The target is the chromate resistance protein ChrB domain-containing protein from Acinetobacter.

Target sequence: SLSTFKKELHRLKSLFATVPFEQQLKVLCKQDFQNKIWATRKRPWVDRLASAWIIQKFVDPQAKFIWLEHPNDCPKDTLGFDFDDAQFTHINHLVTFEVLMHSFELQNPALNKIAEIVHFLDVGGNEPAEALGIEKILQGLRSTITDDDQLLHLSNHIFDGLYADFQRNLT

Starting minibinder sequence: QLTEADLEHAMRVIDYARDYVRENPGEGGQNDRILDNVRRVERNLDRVDPDFPEFRERWERFR

Co-folded model of the target and the binder:
């Protein structure tokens, strides 16, 4: 059943440790990435939603997103993320959210805590306390919202809330 | 019902788990548990019949 599948997948994700970041990535200047069209596969899950959020919030506030039926449909003058051969995609043990963080030097303690949640939900590792609750909310949103622009819009509020709370608790 | 996004996520986790085991070969007992749980997920996917097109073909190609 779907419930059994979800439980088994969660158990698998909990079996391995989060791999520490040791990769040095080329640092990019966000000024080169303004007013862009960004593309990823349709029906985004956590890493793609979080990646779109960090792009809009910290990299390209005027970003527009398109949701691809297939990665091969990515237009030549758009920036792909989170698919093979995309401009920004997972590298070794880093998920796309983490690649964006490091590429644009967006590390702070609040973003690091969000990255732990995103990383676990995407591929597994050490399970943060917030992960299951966030997953259930996002799963509910994705199952009830078919318009990916609206799904991102609502998911942005979740990430904004996490960010605000983690920032408040950092003293 | 299992969706196309669920299948894609499962395949990503399976690939990640296999890469993890490959990169950490000195942890035999833990690696055996990881691979056993990969097989549990795979067996579940072998048995489901979701209502989106191309599920069986995509899963069989990956598996």
């Amino acid at each position: 059943s779907l419930s059994t599948f979800k439980k088994e997948l969660h158990r698998l994700k909990s079996l391995f440790a989060t791999v520490p970041f040791e990769q040095q990535l080329k640092v990019l200047c966000k000024q080169d990435f303004q007013n862009k069209i960004w593309a990823t596969r349709k029906r985004p899950w956590v890493d793609r939603l979080a990646s779109a959020w960090i792009i809009q919030k910290f990299v390209d506030p005027q970003a527009k997103f398109i949701w691809l039926e297939h990665p091969n449909d990515c237009p030549k003058d758009t920036l792909g993320f989170d698919f093979d051969d995309a401009q920004f995609t997972h590298i070794n043990h880093l998920v796309t959210f983490e690649v964006l963080m490091h590429s644009f030097e967006l590390q702070n303690p609040a973003l690091n805590k969000i990255a732990e949640i995103v990383h676990f939900l995407d591929v597994g590792g050490n399970e943060p306390a917030e992960a299951l609750g966030i997953e259930k909310i996002l799963q509910g949103l994705r199952s009830t919202i078919t318009d990916d622009d609206q799904l991102l819009h609502l998911s942005n509020h979740i990430f904004d809330g996490l960010y605000a709370d983690f920032q408040r608790n950092l003293t | 019902q299992l969706t196309e996004a669920d299948l894609e996520h499962a395949m990503r986790v399976i690939d990640y788990a296999r890469d993890y085991v490959r990169e950490n070969p000195g942890e035999g007992g833990q690696n055996d548990r990881i691979l056993d749980n990969v097989r549990r997920v795979e067996r579940n996917l072998d048995r489901v019949d979701p209502d989106f097109p191309e599920f069986r073909e995509r899963w069989e190609r990956f598996r």

Nothing here rests on a binding measurement; structures and outcomes alike are predictions.

The first mutant carries A5L, E23M and N37L. In binder helix 1, A5 grazes target R43 and R142, and E23 grazes target H93; in helix 2, N37 rests on target L12 and L15. The mutant is predicted to bind more strongly than the starting design. L5 now meets target W45 and R142, M23 meets target N92, and L37 lies against target R11 and L12. Burying more nonpolar surface probably helps, though no single swap can be credited. All three are carried forward.

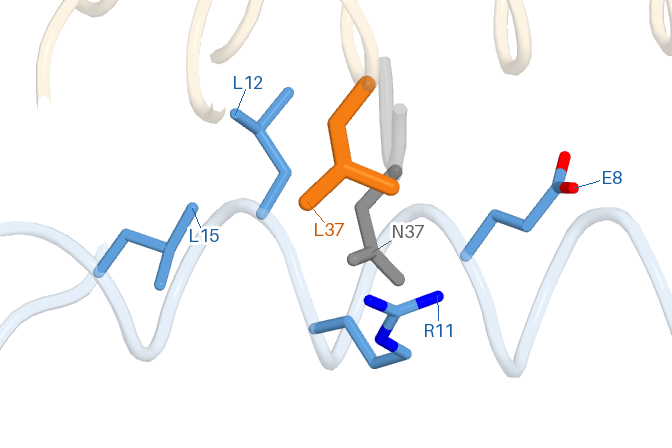
N37L beside target E8, R11, L12 and L15, with the old side chain gray, the new one orange and target residues blue. The close-ups each come from a single predicted structure, whose polar contacts are dashed; only those that persist from model to model count as bonds in the text.

Next come L5D, H9E and D19R. Binder L5 covers target W45 and R142, H9 hydrogen-bonds to target K13 and the backbone of L121 and D122, and D19 skims target N92. Against the best design so far, these swaps sharply lower predicted affinity. No reliable bound structure emerges, but acids at positions 5 and 9 may be costly to bury.

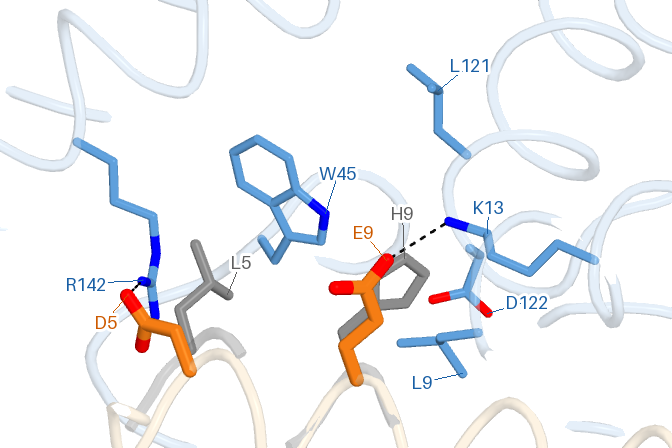
H9E and L5D near target K13, W45, L121, D122 and R142.

M23E, N44D and F62R alter binder residues that touch target N92, F5 and the H70/P71 pair, respectively. The computed outcome is a large loss. E23 hardly reaches target N92, D44 keeps target F5 but sits near target E8, and R62 loses target P71. Repulsion between the neighboring acids is one plausible cause.

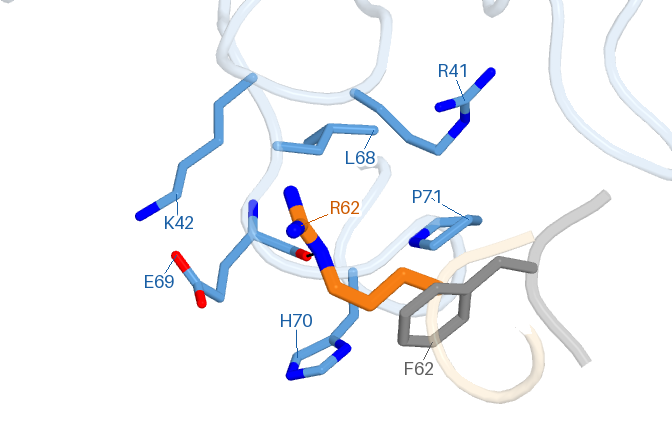
F62R near target R41, H70 and P71.

A10Y and Y16F both lie in helix 1, where A10 touches target F5 and L9, and Y16 nestles among target F16, H93, H119 and V123. This mutant is predicted to bind far less strongly than the best design so far. Y10 keeps the same partners, while the new phenylalanine gains target H90, L94 and V95 but loses H119. Binder L2 and Y20 also lose contacts. Either bulk at position 10 or the missing hydroxyl at 16 could unsettle the fit.

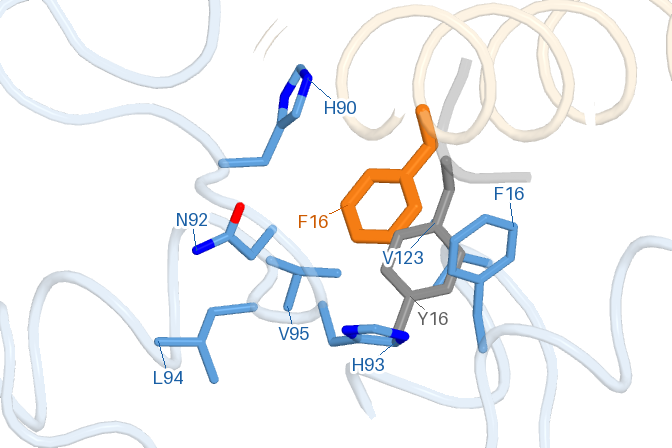
Y16F among target F16, H90, H93, L94, V95 and V123.

Another mutant combines L2N, R12Q and F62E. Binder L2 touches target L2 and F5, R12 lies along target H90 and V123 with a salt bridge to D122, and F62 rests on target H70 and P71. Modelled affinity falls far below that of the best design so far. The binder cannot be placed with confidence; removing a salt bridge and hydrophobic contacts together is a likely reason.

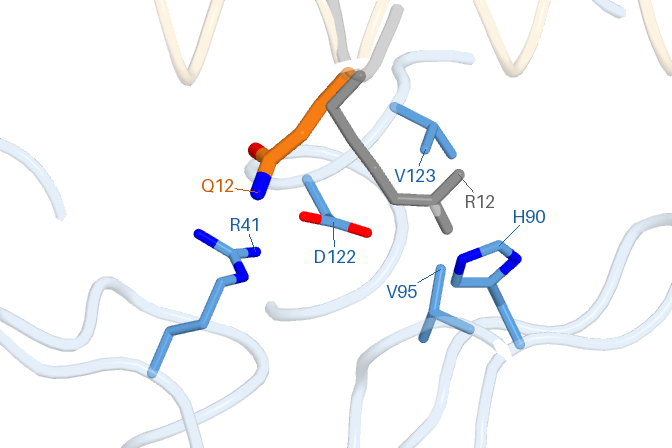
R12Q, overlaid on the earlier pose, near target H90, D122 and V123.

Y16F returns, now with R22L. Binder Y16 occupies its site by target H119, while R22 only brushes target N92. The predicted result is a large loss of binding. The phenylalanine again misses target H119, L22 finds no lasting partner, and binder E8 loses its salt bridge to target R41. Both Y16F mutants point toward a role for the hydroxyl, although neither isolates it.

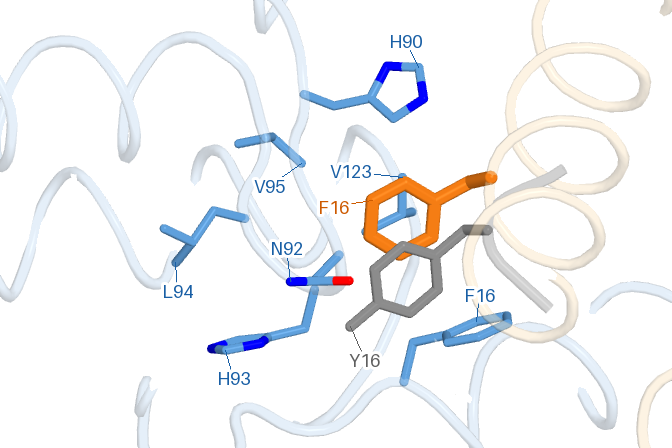
Y16F with target F16, H90, N92, H93 and V123.

I34M, V38Y and V48N change helix 2 and a loop. Binder I34 touches target L15 and F16, V38 touches target L12, and V48 touches target S1. The mutant is expected to bind much more weakly than the best design so far. Its placement is uncertain, but tyrosine may be too large for the space valine fills.

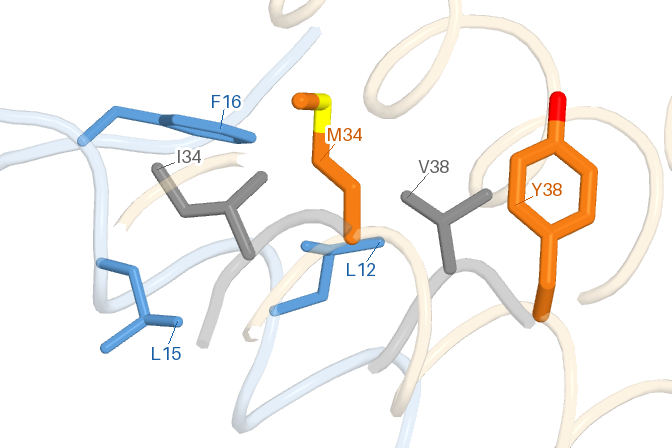
I34M and V38Y, overlaid on the earlier pose, by target L12, L15 and F16.

V38I comes with W59D and F62R. Binder V38 contacts target L12, and in helix 3, W59 leans on target R41 and F62 on target H70 and P71. Relative to the best design so far, the swaps lower predicted affinity. I38 keeps its partner, D59 makes no stable contact, and R62 sits near the likewise positive target R41. Lost aromatic packing and charge repulsion could both contribute.

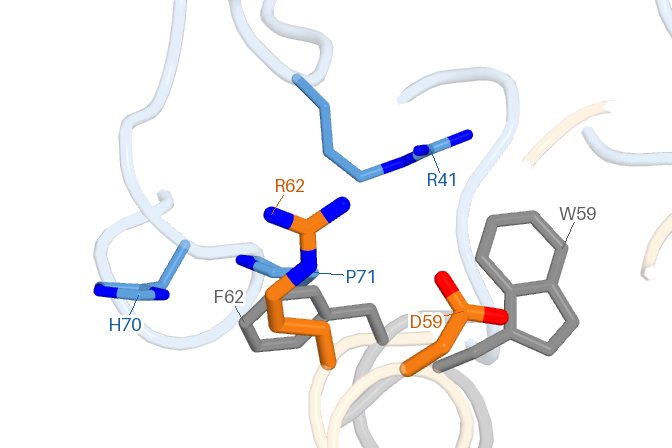
F62R and W59D near target R41, H70 and P71.

Y20F is paired with R22F. Binder Y20 touches target F16 and V19 and hydrogen-bonds to the backbone of target A17; R22 skims target N92. The computed outcome is a loss. F20 retains only target F16, and F22 has no steady partner. Phenylalanine cannot supply that hydrogen bond, which may explain the decline.

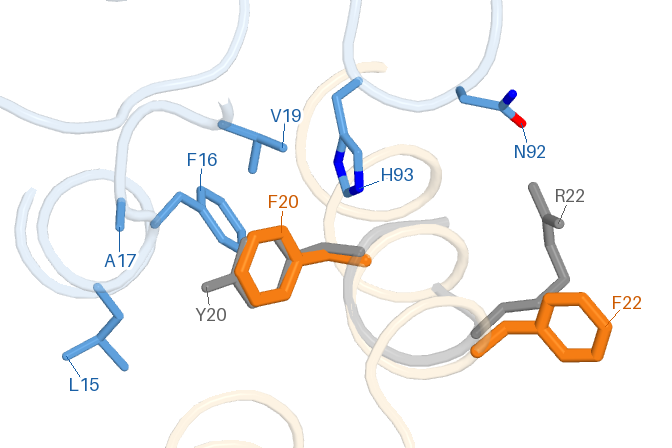
Y20F and R22F near target F16, A17, V19 and N92.

L5Q and L45A replace two binder leucines, one against target W45 and R142, the other against target F5. Predicted binding is far weaker than for the best design so far. Q5 gains a hydrogen bond to target R142 but leaves W45, while A45 still reaches target F5. The polar bond seems not to repay the hydrophobic surface given up.

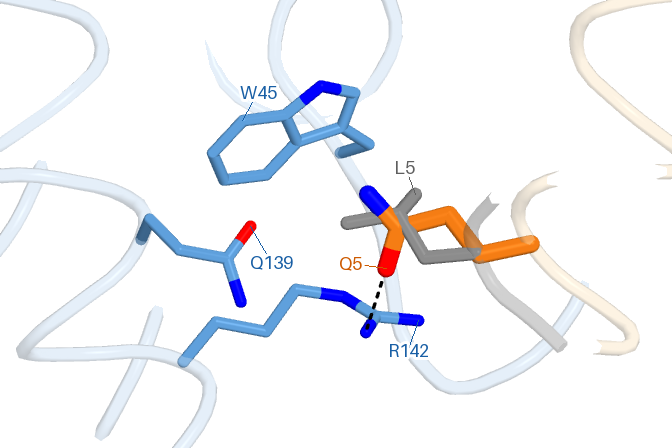
L5Q beside target W45, Q139 and R142.

L45A appears again with R33S and L37Y. Binder R33 grazes target L15, L37 touches target R11 and L12, and L45 touches target F5. Modelled affinity stays about level with the best design so far, and the swaps are not kept. Y37 adds target E8, while S33 and A45 keep the old partners. This suggests L5Q was the costlier swap in the previous mutant, unless a gain here masks a loss from L45A.

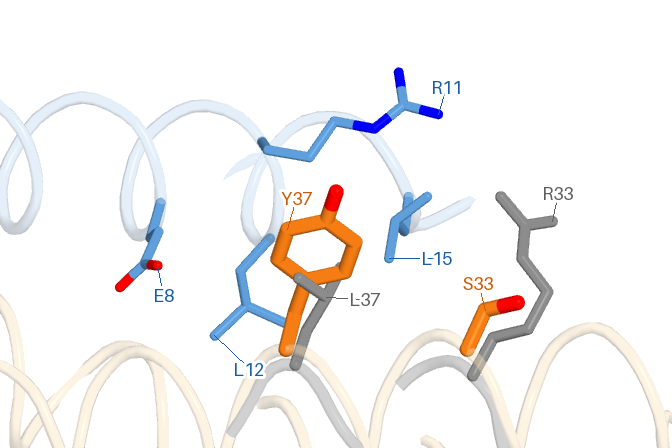
L37Y and R33S beside target E8, R11, L12 and L15.

V13A and F62Y follow. Binder V13 sits amid target L9, L12, K13, F16 and V123, and F62 meets target H70 and P71. The predicted effect on binding is a large loss. A13 reaches only target K13, Y62 makes just glancing contacts, and binder H9 trades its bonds to target K13 and L121 for one to W45. Alanine probably leaves a hydrophobic hollow underfilled, though F62Y may share the blame.

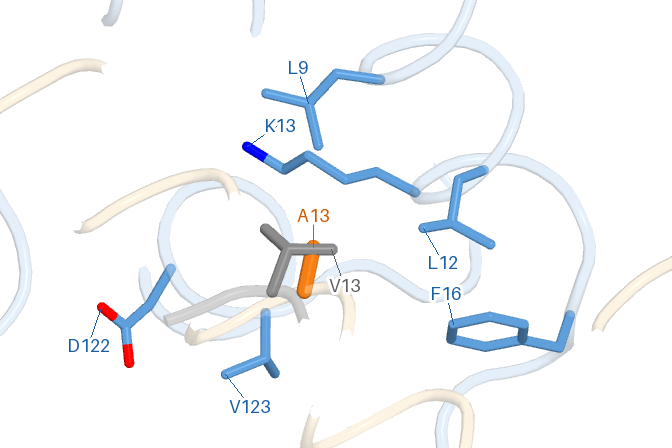
V13A among target L9, L12, K13, F16 and V123.

The next swaps are E8R, H9R and R33L. Binder E8 forms salt bridges with target R41 and R48, H9 bonds to target K13, L121 and D122, and R33 brushes target L15. The mutant is predicted to bind much less strongly than the best design so far. Binder R8 now faces target R41, and R9 lies near target K13. These repulsions and the lost bonds apparently outweigh R9's new salt bridge to target E135 and L33's closer contact with target L15.

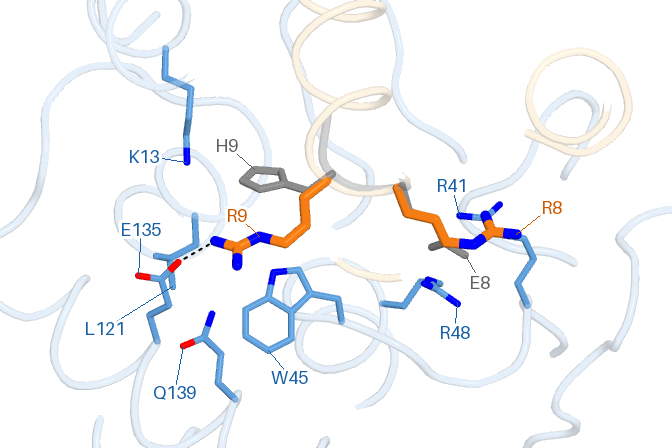
H9R and E8R near target K13, R41, W45, R48 and E135.

N44F and L45F change neighbors in helix 2 that both touch target F5. With the best design so far as the baseline, the pair raises predicted affinity. Both rings contact target F5, and F44 extends to target S1 and L2. Broader cover of this hydrophobic patch is the likely benefit, though the two contributions cannot be separated. Both swaps are carried forward.

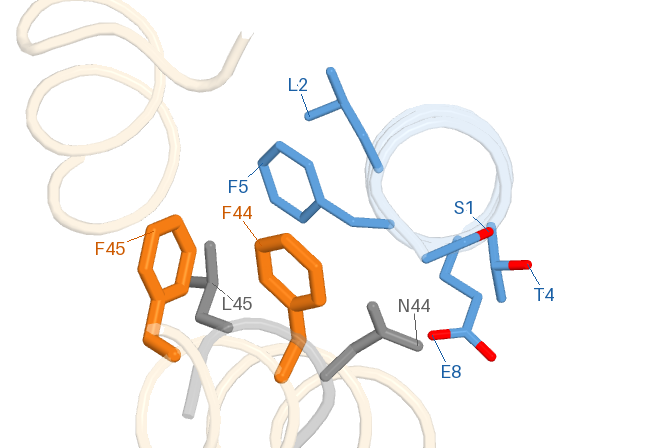
N44F and L45F beside target S1, L2 and F5.

E8N, R33Y and R40Y replace charged binder residues. E8 pairs with target R41 and R48, R33 now rests on target L15, and R40 forms a salt bridge with target E8 while near target R11. The computed outcome is a large loss. No dependable pose results, but removing salt bridges from both helices may be responsible.

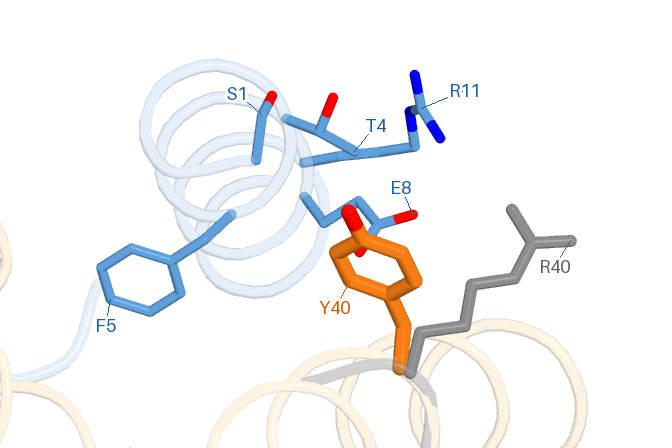
R40Y, overlaid on the earlier pose, near target F5, E8 and R11.

L2R, V41W and F44Q all alter binder residues touching target F5; binder L2 and F44 also reach target L2. Expected binding is far weaker than for the best design so far. R2 lies near the positive target K6, Q44 loses steady contact, and W41 instead meets target E8, L9 and L12. Uncovering target F5 probably accounts for much of this.

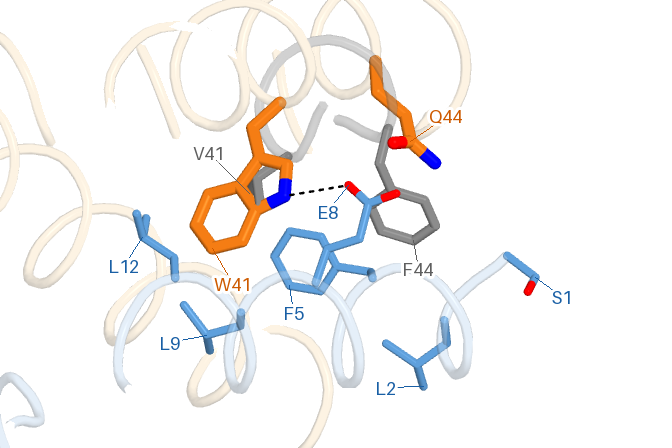
V41W and F44Q near target L2, F5, E8, L9 and L12.

L5M, H9N and A10E fall in helix 1. Binder L5 meets target W45 and R142, H9 bonds to target K13, L121 and D122, and A10 touches target F5. Compared with the best design so far, predicted affinity drops steeply. The bound arrangement is unresolved; a charge against target F5, or the loss of histidine's bonds, could be the cause.

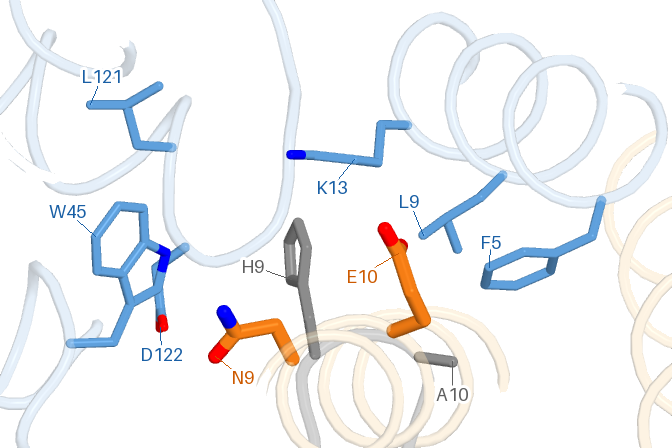
H9N and A10E, overlaid on the earlier pose, near target F5, K13, L121 and D122.

M23E is combined with F44D. Binder M23 touches target N92, and F44 spans target S1, L2 and F5. The modelled result is a large loss of binding. E23 scarcely reaches its partner, and D44 leaves the patch and sits near target E8. As when these two acids appeared together earlier, reduced packing and repulsion are plausible causes.

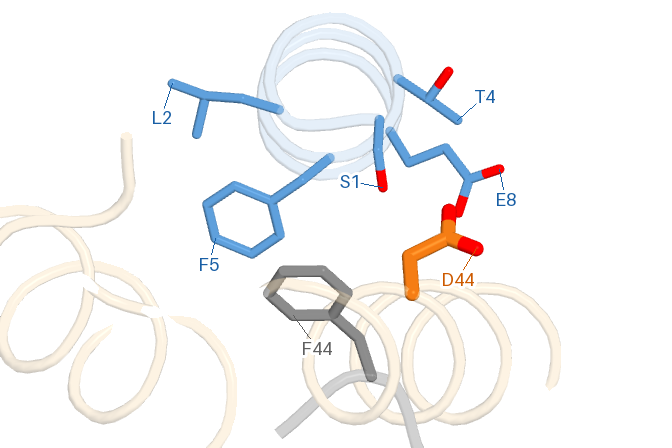
F44D near target S1, L2, F5 and E8.

L2F, L5K and E8M change the binder's N-terminal end. Binder L2 touches target L2 and F5, L5 touches target W45 and R142, and E8 pairs with target R41 and R48. This mutant is predicted to bind far less strongly than the best design so far. Its contacts cannot be assigned reliably, but lysine may repel target R142, and methionine cannot form salt bridges.

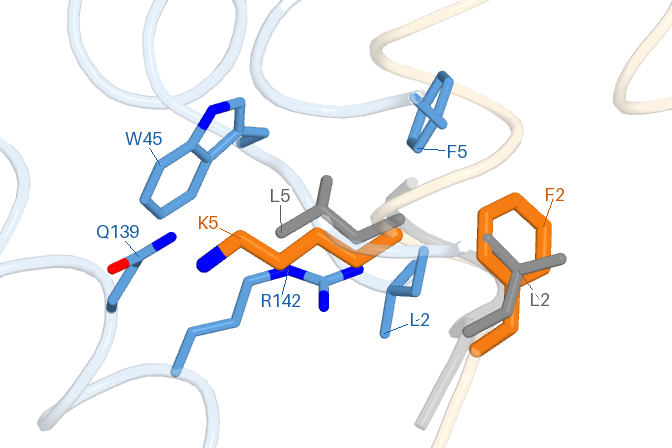
L2F and L5K, overlaid on the earlier pose, near target L2, F5, W45 and R142.

The best design overall carries A5L, E23M, N37L, N44F and L45F. Its interface is modelled with confidence, and it is predicted to bind more strongly than the starting design.

Final sequence: QLTELDLEHAMRVIDYARDYVRMNPGEGGQNDRILDLVRRVERFFDRVDPDFPEFRERWERFR

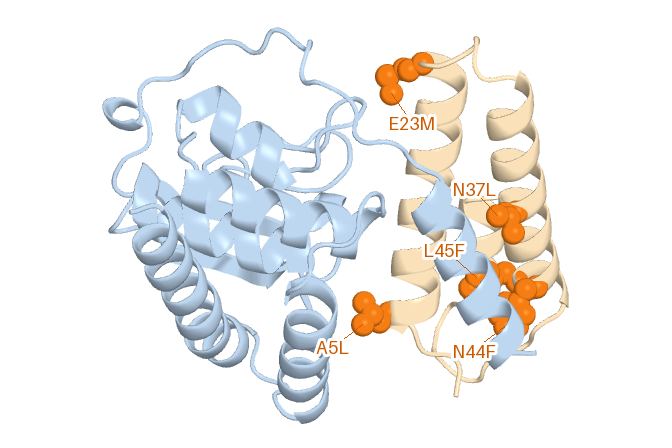
The whole final complex, with the target pale blue, the binder pale orange and side chains that differ from the start as orange spheres.

The predictions favor a binder that covers this target's hydrophobic surface with two helices, though every preference is inferred from swaps made in groups. Around target L2 and F5, they favor leucine at binder position 2, a small residue at 10 and phenylalanines at 44 and 45. Along target L9, L12, L15 and F16, they favor binder V13, I34 and V38, with leucine or perhaps tyrosine at 37. Leucine at 5 suits target W45, methionine at 23 reaches target N92, and the aromatic W59 and F62 of binder helix 3 appear worth keeping.

The favored polar contacts are specific: binder E8 with target R41 and R48, H9 with target K13 and the L121/D122 backbone, R12 with target D122, and R40 with target E8. Tyrosines are preferred at binder positions 16 and 20, where the final model has them hydrogen-bonding to target H119 and the A17 backbone. The predictions argue against shrinking binder V13, putting very bulky residues at 10, 38 or 41, and making 2, 5 or 44 polar or charged. They also disfavor an acid beside target E8 and positive charge beside target K6, K13 or R41.